Client: The target is an HNH nuclease domain-containing protein from a virus: MKPQLTKEFLEKYLELREDILYWKPRETNKGGFNTRFAGKPVGAVNGNGYLCFRLNVEGYRWELRNHVVIFCLYYGYYPTKTVDHKDTNKLNNHPLNLRESTDAGNAQNRGAGKNNTHGHKNLEPLSSGNWRVRITHNGTVYRSSAMPLEKALEHRDIKLKEFHGEYANNGE

The starting design is an 84-residue minibinder: MITEIKEIKVSEDGKSFLILVEDDDGDIFKIESEVKEDEDGEPYIQIYIYDEDGESAATAASALKDPNVTPEEVVAYVNEELAQ

What does the site look like?

Consultant: It is largely basic. Target K30, R36 and R54 meet binder carboxylates, target F37 offers a hydrophobic surface, and target V45 and N56 make backbone hydrogen bonds. All structures here, like every gain, loss or tie, are computed rather than measured. Each mutant is compared with the parent sequence, meaning the best design so far, and residues are the binder's unless marked as the target's.

Client: D51 rests against target K30, while S56 hydrogen-bonds to target R26 and the backbone of target N56. Is D51E with S56A beneficial, detrimental or neutral?

Consultant: Detrimental, by prediction. E51 reaches target K30 and F33, and A56 lies against target R54 and N56. Both hydrogen bonds at position 56 disappear, as does one from A63 to target V45. That may explain the decline, though neither substitution is isolated.

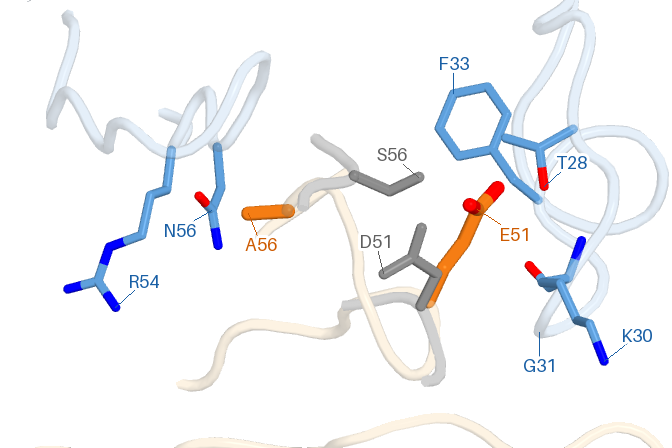
D51E and S56A near target K30, F33, R54 and N56, with the old binder laid onto the new pose, old side chains gray, new ones orange and target residues blue. Throughout, dashed lines are the polar contacts of just the one model drawn; some don't hold up in repeat predictions, and the text doesn't count them.

Client: E52 only grazes target G31. Which direction does binding move with E52K?

Consultant: Downward, in the model. K52 finds no steady partner, although E55 gains a salt bridge to target K30. A positive charge probably suits this basic neighborhood poorly.

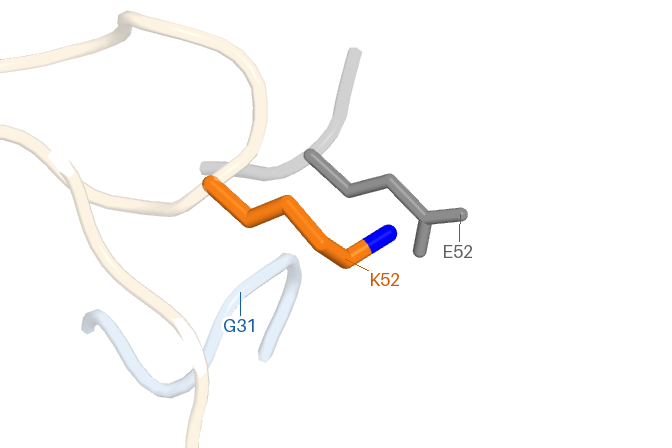
E52K, shown with target G31.

Client: E34 forms a salt bridge with target R54 and sits near target E63, while Y48 leans on the same arginine. Is E34F with Y48A likely to hurt the interaction?

Consultant: Yes, it is predicted to hurt badly. The mutant cannot be placed reliably on the target. Removing both a countercharge and an aromatic neighbor from target R54 is a plausible cause.

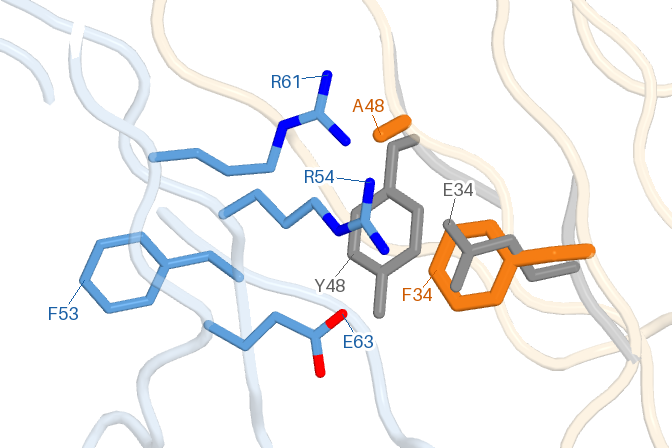
E34F and Y48A, with target F53, R54, R61 and E63.

Client: Returning to D51, which touches target K30, is the D51Y mutant a poorer binder than the parent sequence?

Consultant: Yes, it is modelled as far poorer. The tyrosine touches target K30, G31, F33 and F37, yet A63 loses its backbone bond to target V45. The bulky ring may shift the binder, so touching more need not mean fitting better.

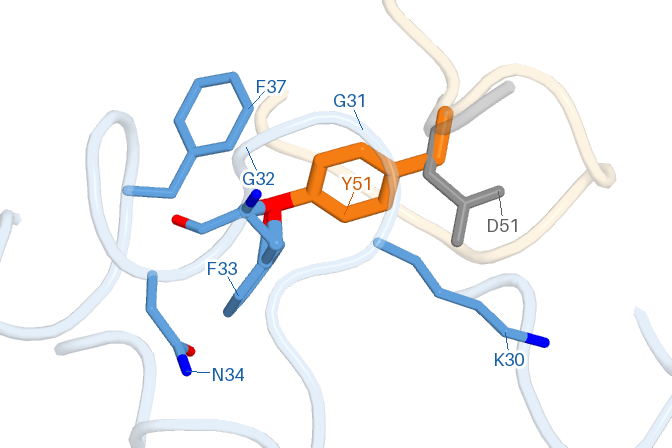
D51Y, with target K30, G31, F33 and F37.

Client: Y48 lies against target R54, and A60 just brushes target A44. Rate Y48F with A60K: helps, hurts or neutral?

Consultant: It hurts predicted binding severely. Both positions keep those contacts, while the A63 bond to target V45 is lost. The local contacts don't explain so large a drop, or show whether the missing hydroxyl or the added lysine is responsible.

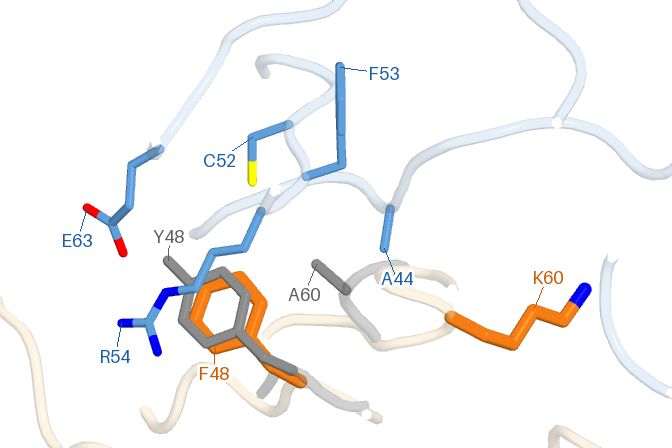
Y48F and A60K, with target A44 and R54.

Client: F29, on the third strand, sits against target R36. Is binding lost with F29N?

Consultant: Yes, computed binding declines steeply, and no dependable bound arrangement emerges. A small polar amide probably cannot supply the hydrophobic packing needed here, and asparagine also tends to suit strands poorly.

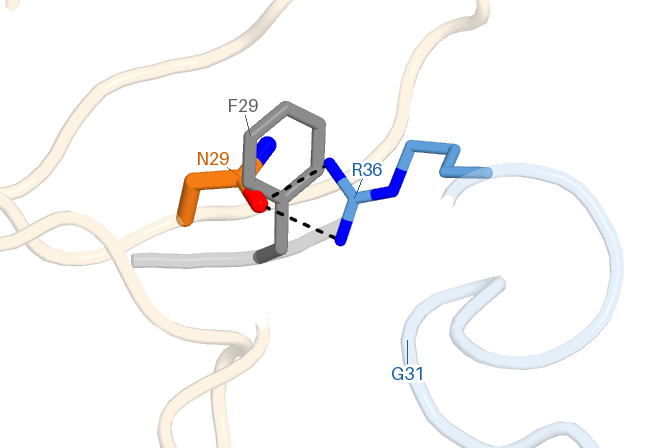
F29N, with target G31 and R36.

Client: D27 covers target G31 and G32, and Y48 contacts target R54. Which label fits D27Y with Y48E: beneficial, detrimental or neutral?

Consultant: Detrimental is the prediction. Y27 keeps both glycine contacts and hydrogen-bonds to target N29, and E48 still touches target R54, though without a salt bridge. Q46 and A63 lose hold of target N46, and A63 of target V45. Losing the ring at 48 may loosen that region, but either substitution could be responsible.

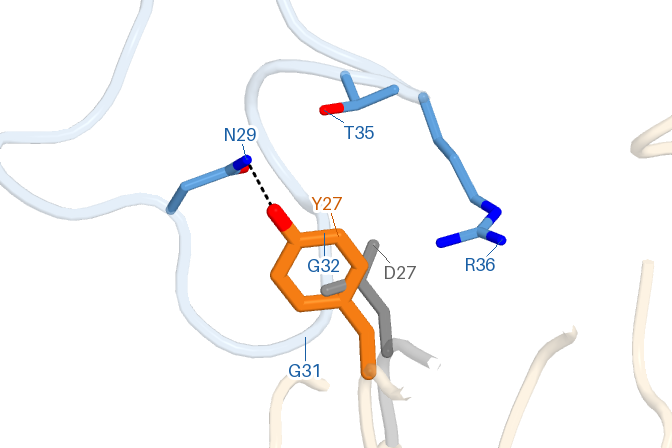
D27Y, with target N29, G31 and G32.

Client: D53 makes a salt bridge from its loop to target K30. Which way does binding go with D53G?

Consultant: Downward, as modelled, so the starting design is still the parent sequence. G53 has no lasting target contact. The lost charge pair is the likely cost, perhaps along with a floppier loop.

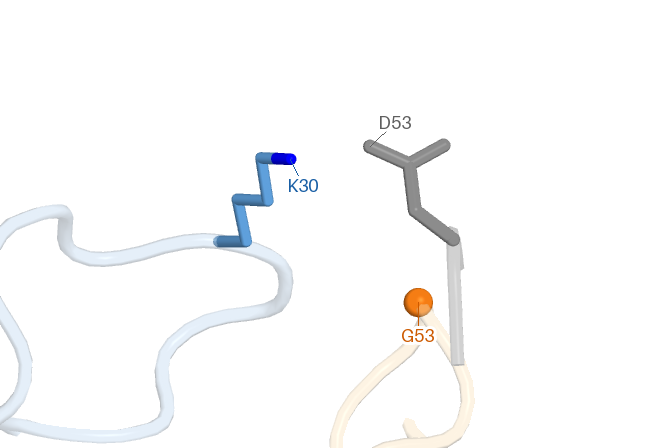
D53G, with target K30.

Client: Q46, on the fourth strand, lies against target N46. Is Q46M likely to hurt?

Consultant: No, it is expected to help, and this mutant becomes the parent sequence. M46 keeps that contact, D38 now meets target G47, and E52 meets target K30, although K65 loses its hydrogen bond to target G47. Methionine may pack similarly while sparing the cost of burying a polar amide.

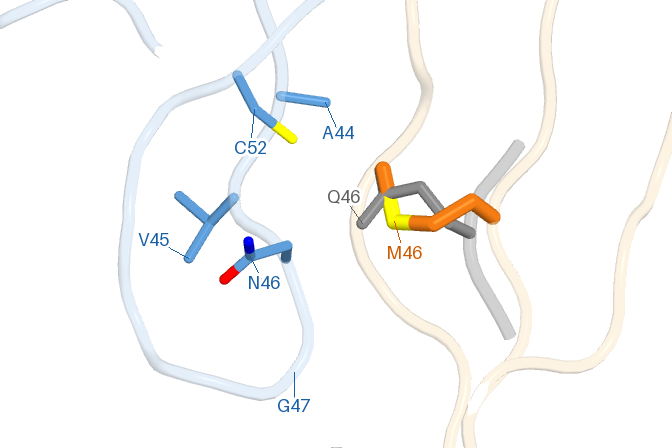
Q46M, with target V45, N46 and G47.

Client: K36 pairs with target E63 but lies near the like charge of target R54. E52 now touches target K30 and hydrogen-bonds to the backbone of target G31. Is the mutant with K36V and E52R a poorer binder?

Consultant: Yes, poorer by prediction. Neither new side chain holds a steady target contact. Any relief of repulsion at 36 seems outweighed by the lost interactions, and the result agrees with E52K in disfavoring a positive charge at 52.

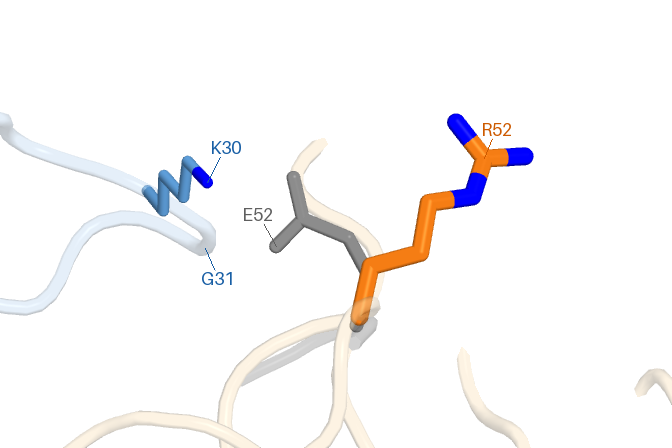
E52R, with target K30 and G31.

Client: A58, on the fifth strand, lightly touches target W23 and F37. Does A58I help, hurt or do neither?

Consultant: It hurts, in the model. I58 only skims target W23, F33 and R54, and E52 stops resting on target K30. Despite the aromatic surroundings, a branched side chain may not fit well here.

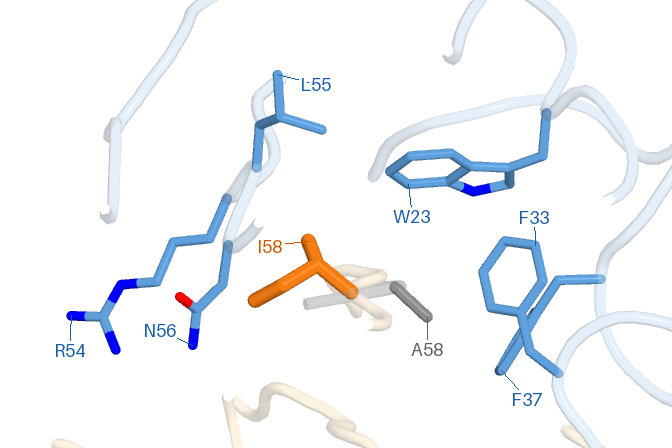
A58I, with target W23, F33, F37 and R54.

Client: D38 rests on target G47. Is binding lost with D38T?

Consultant: No, predicted binding is about the same, and the parent sequence keeps D38. Threonine touches the same glycine, suggesting that this contact needs no charge. E39 parts from target N48 and E52 from target K30, at little apparent cost.

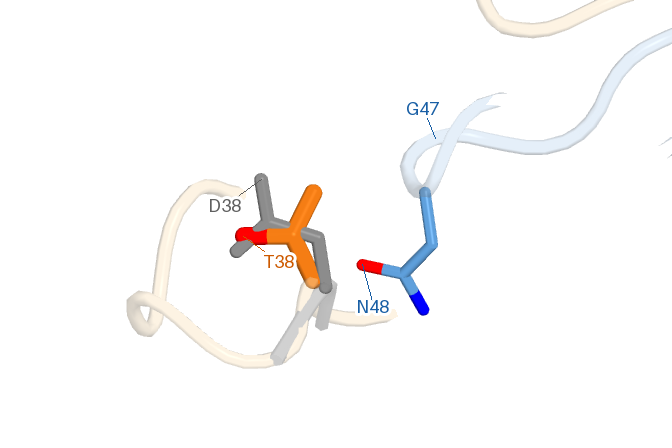
D38T near target G47 and N48, with the old binder laid onto the new pose.

Client: F29 currently contacts target G31 and R36. Choose a label for F29L: beneficial, detrimental or neutral.

Consultant: Beneficial, as computed, so F29L joins Q46M in the parent sequence. L29 touches only target G31, and I49 leaves target F37, but D23, D53 and E55 settle against target R36, K30 and V57, respectively. Unlike asparagine, leucine keeps the position hydrophobic, and being smaller than phenylalanine it may let its neighbors approach.

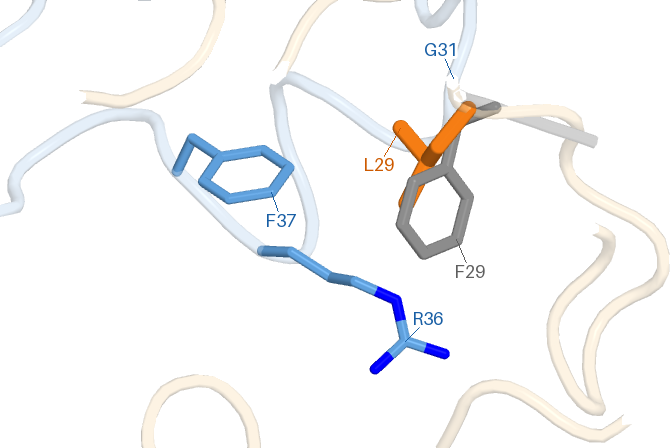
F29L, with target G31, R36 and F37.

Client: A58 now nestles against target F37. Which direction does binding move with A58T?

Consultant: Sharply downward, by prediction. T58 gives up that contact and merely grazes target W23 and R54, while E55 loses a salt bridge to target R26. Threonine and isoleucine both branch close to the backbone, so this spot probably needs something smaller.

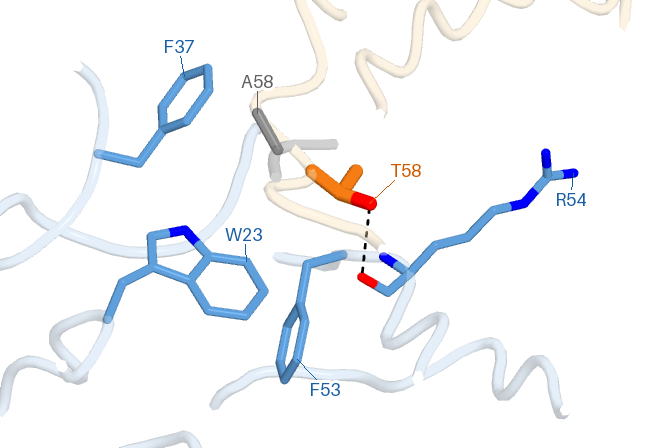
A58T, with target W23, F37, F53 and R54.

Client: D25, in a loop, has a salt bridge to target R36. Is D25P likely to weaken the interaction?

Consultant: Yes, a large loss is expected. P25 makes no stable target contact, and D27 takes up a bridge to target R36 while leaving target G32. Proline removes a charge and restricts the backbone, and either could matter.

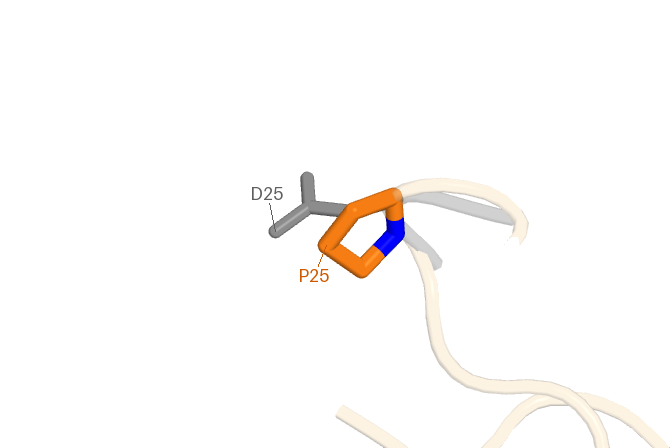
D25P, with the old binder laid onto the new pose.

Client: Neither S62, on the fifth strand, nor E81, on the helix, has a steady target contact. Is the mutant with S62V and E81Y a poorer binder than the parent sequence?

Consultant: No, it is a better predicted binder, and both substitutions are carried forward. Y81 lies against target F37, I49 returns to that ring, and E39 and Y44 hydrogen-bond to the backbone of target G47. Losses include the bridge from E34 to target R54. V62 stays off the target. Tyrosine may improve aromatic packing and valine may steady the strand, but their contributions cannot be separated.

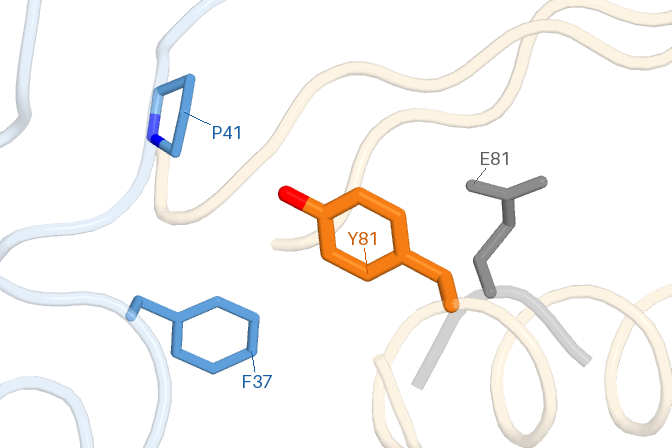
E81Y, with target F37 and P41.

Client: S56 hydrogen-bonds with target R26, R54 and N56, while T59 touches target F53 and bonds to the backbone of target R54. Rate S56F with T59L: helps, hurts or neutral?

Consultant: It hurts greatly in the prediction, which yields no trustworthy placement of the binder. Both small hydroxyl side chains give way to bulky hydrophobic ones, which probably disrupt the close pairing with the target's strand.

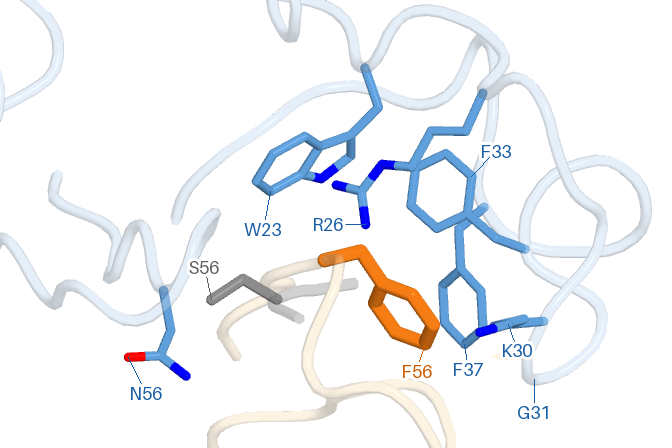
S56F near target W23, R26 and N56, with the mutant laid onto the parent's pose.

Client: D38 still touches target G47. Is binding lost with D38A?

Consultant: No, modelled binding is essentially preserved, and the parent sequence stays as it is. A38 keeps the contact, while E39 gains one with target N48 and loses a backbone hydrogen bond to target R132. As with threonine, the side chain at 38 seems to matter little.

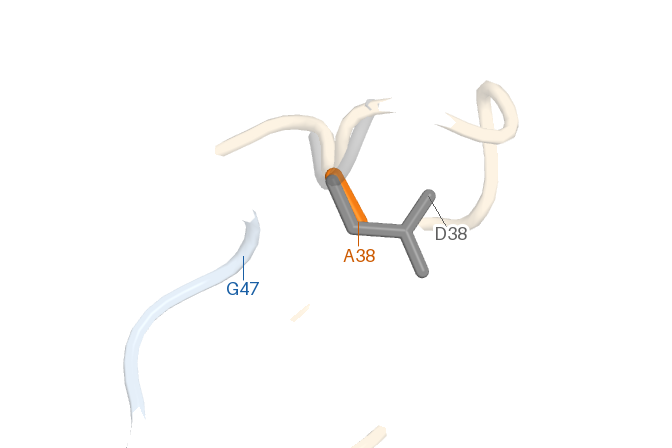
D38A, with target G47.

Client: Which design comes out best overall?

Consultant: The one carrying F29L, Q46M, S62V and E81Y, which is predicted to be far better than the start and has a confidently modelled interface. Its sequence is: MITEIKEIKVSEDGKSFLILVEDDDGDILKIESEVKEDEDGEPYIMIYIYDEDGESAATAAVALKDPNVTPEEVVAYVNEYLAQ

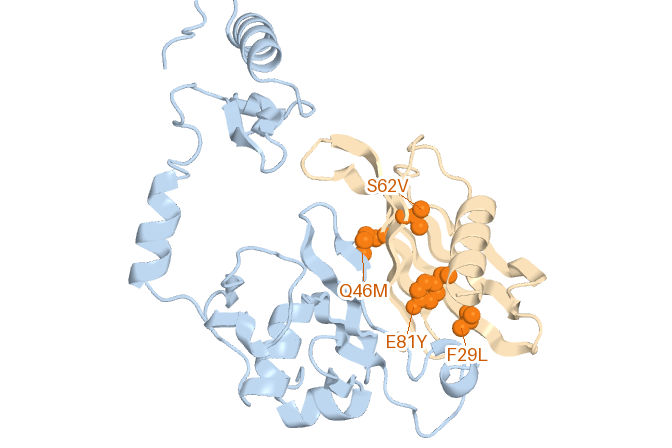
The whole final complex, with the target pale blue, the binder pale orange and side chains that differ from the start as orange spheres.

Client: What does this target want from a binder?

Consultant: The predictions favor acidic residues facing its basic ones: D23, D24 and D25 around target R36, D51, E52 and D53 around target K30, and E55 at target R26. At target R54, the best design combines the charge of E32 with the rings of Y48 and Y50. Several of these roles rest on modelled contacts alone.

They also favor hydrophobic cover for target F37, supplied by L29, I49, A57, A58, Y81 and L82, with leucine the best residue tried at 29. Along the target strand from F53 to N56, they favor the small hydrogen-bonding pair S56 and T59, with alanine at 58. Methionine is preferred to glutamine at 46, although it has no steady target contact in the final model, and V62 is supported only together with Y81. Position 38 accepts aspartate, threonine or alanine.

The predictions argue against positive charge at 52, asparagine at 29, proline at 25, glycine at 53, a bulky ring at 51, branching at 58 and enlarging 56 and 59 together. Every mutant replacing Y48 also fares worse, though always alongside a second substitution, so keeping that tyrosine is the cautious choice.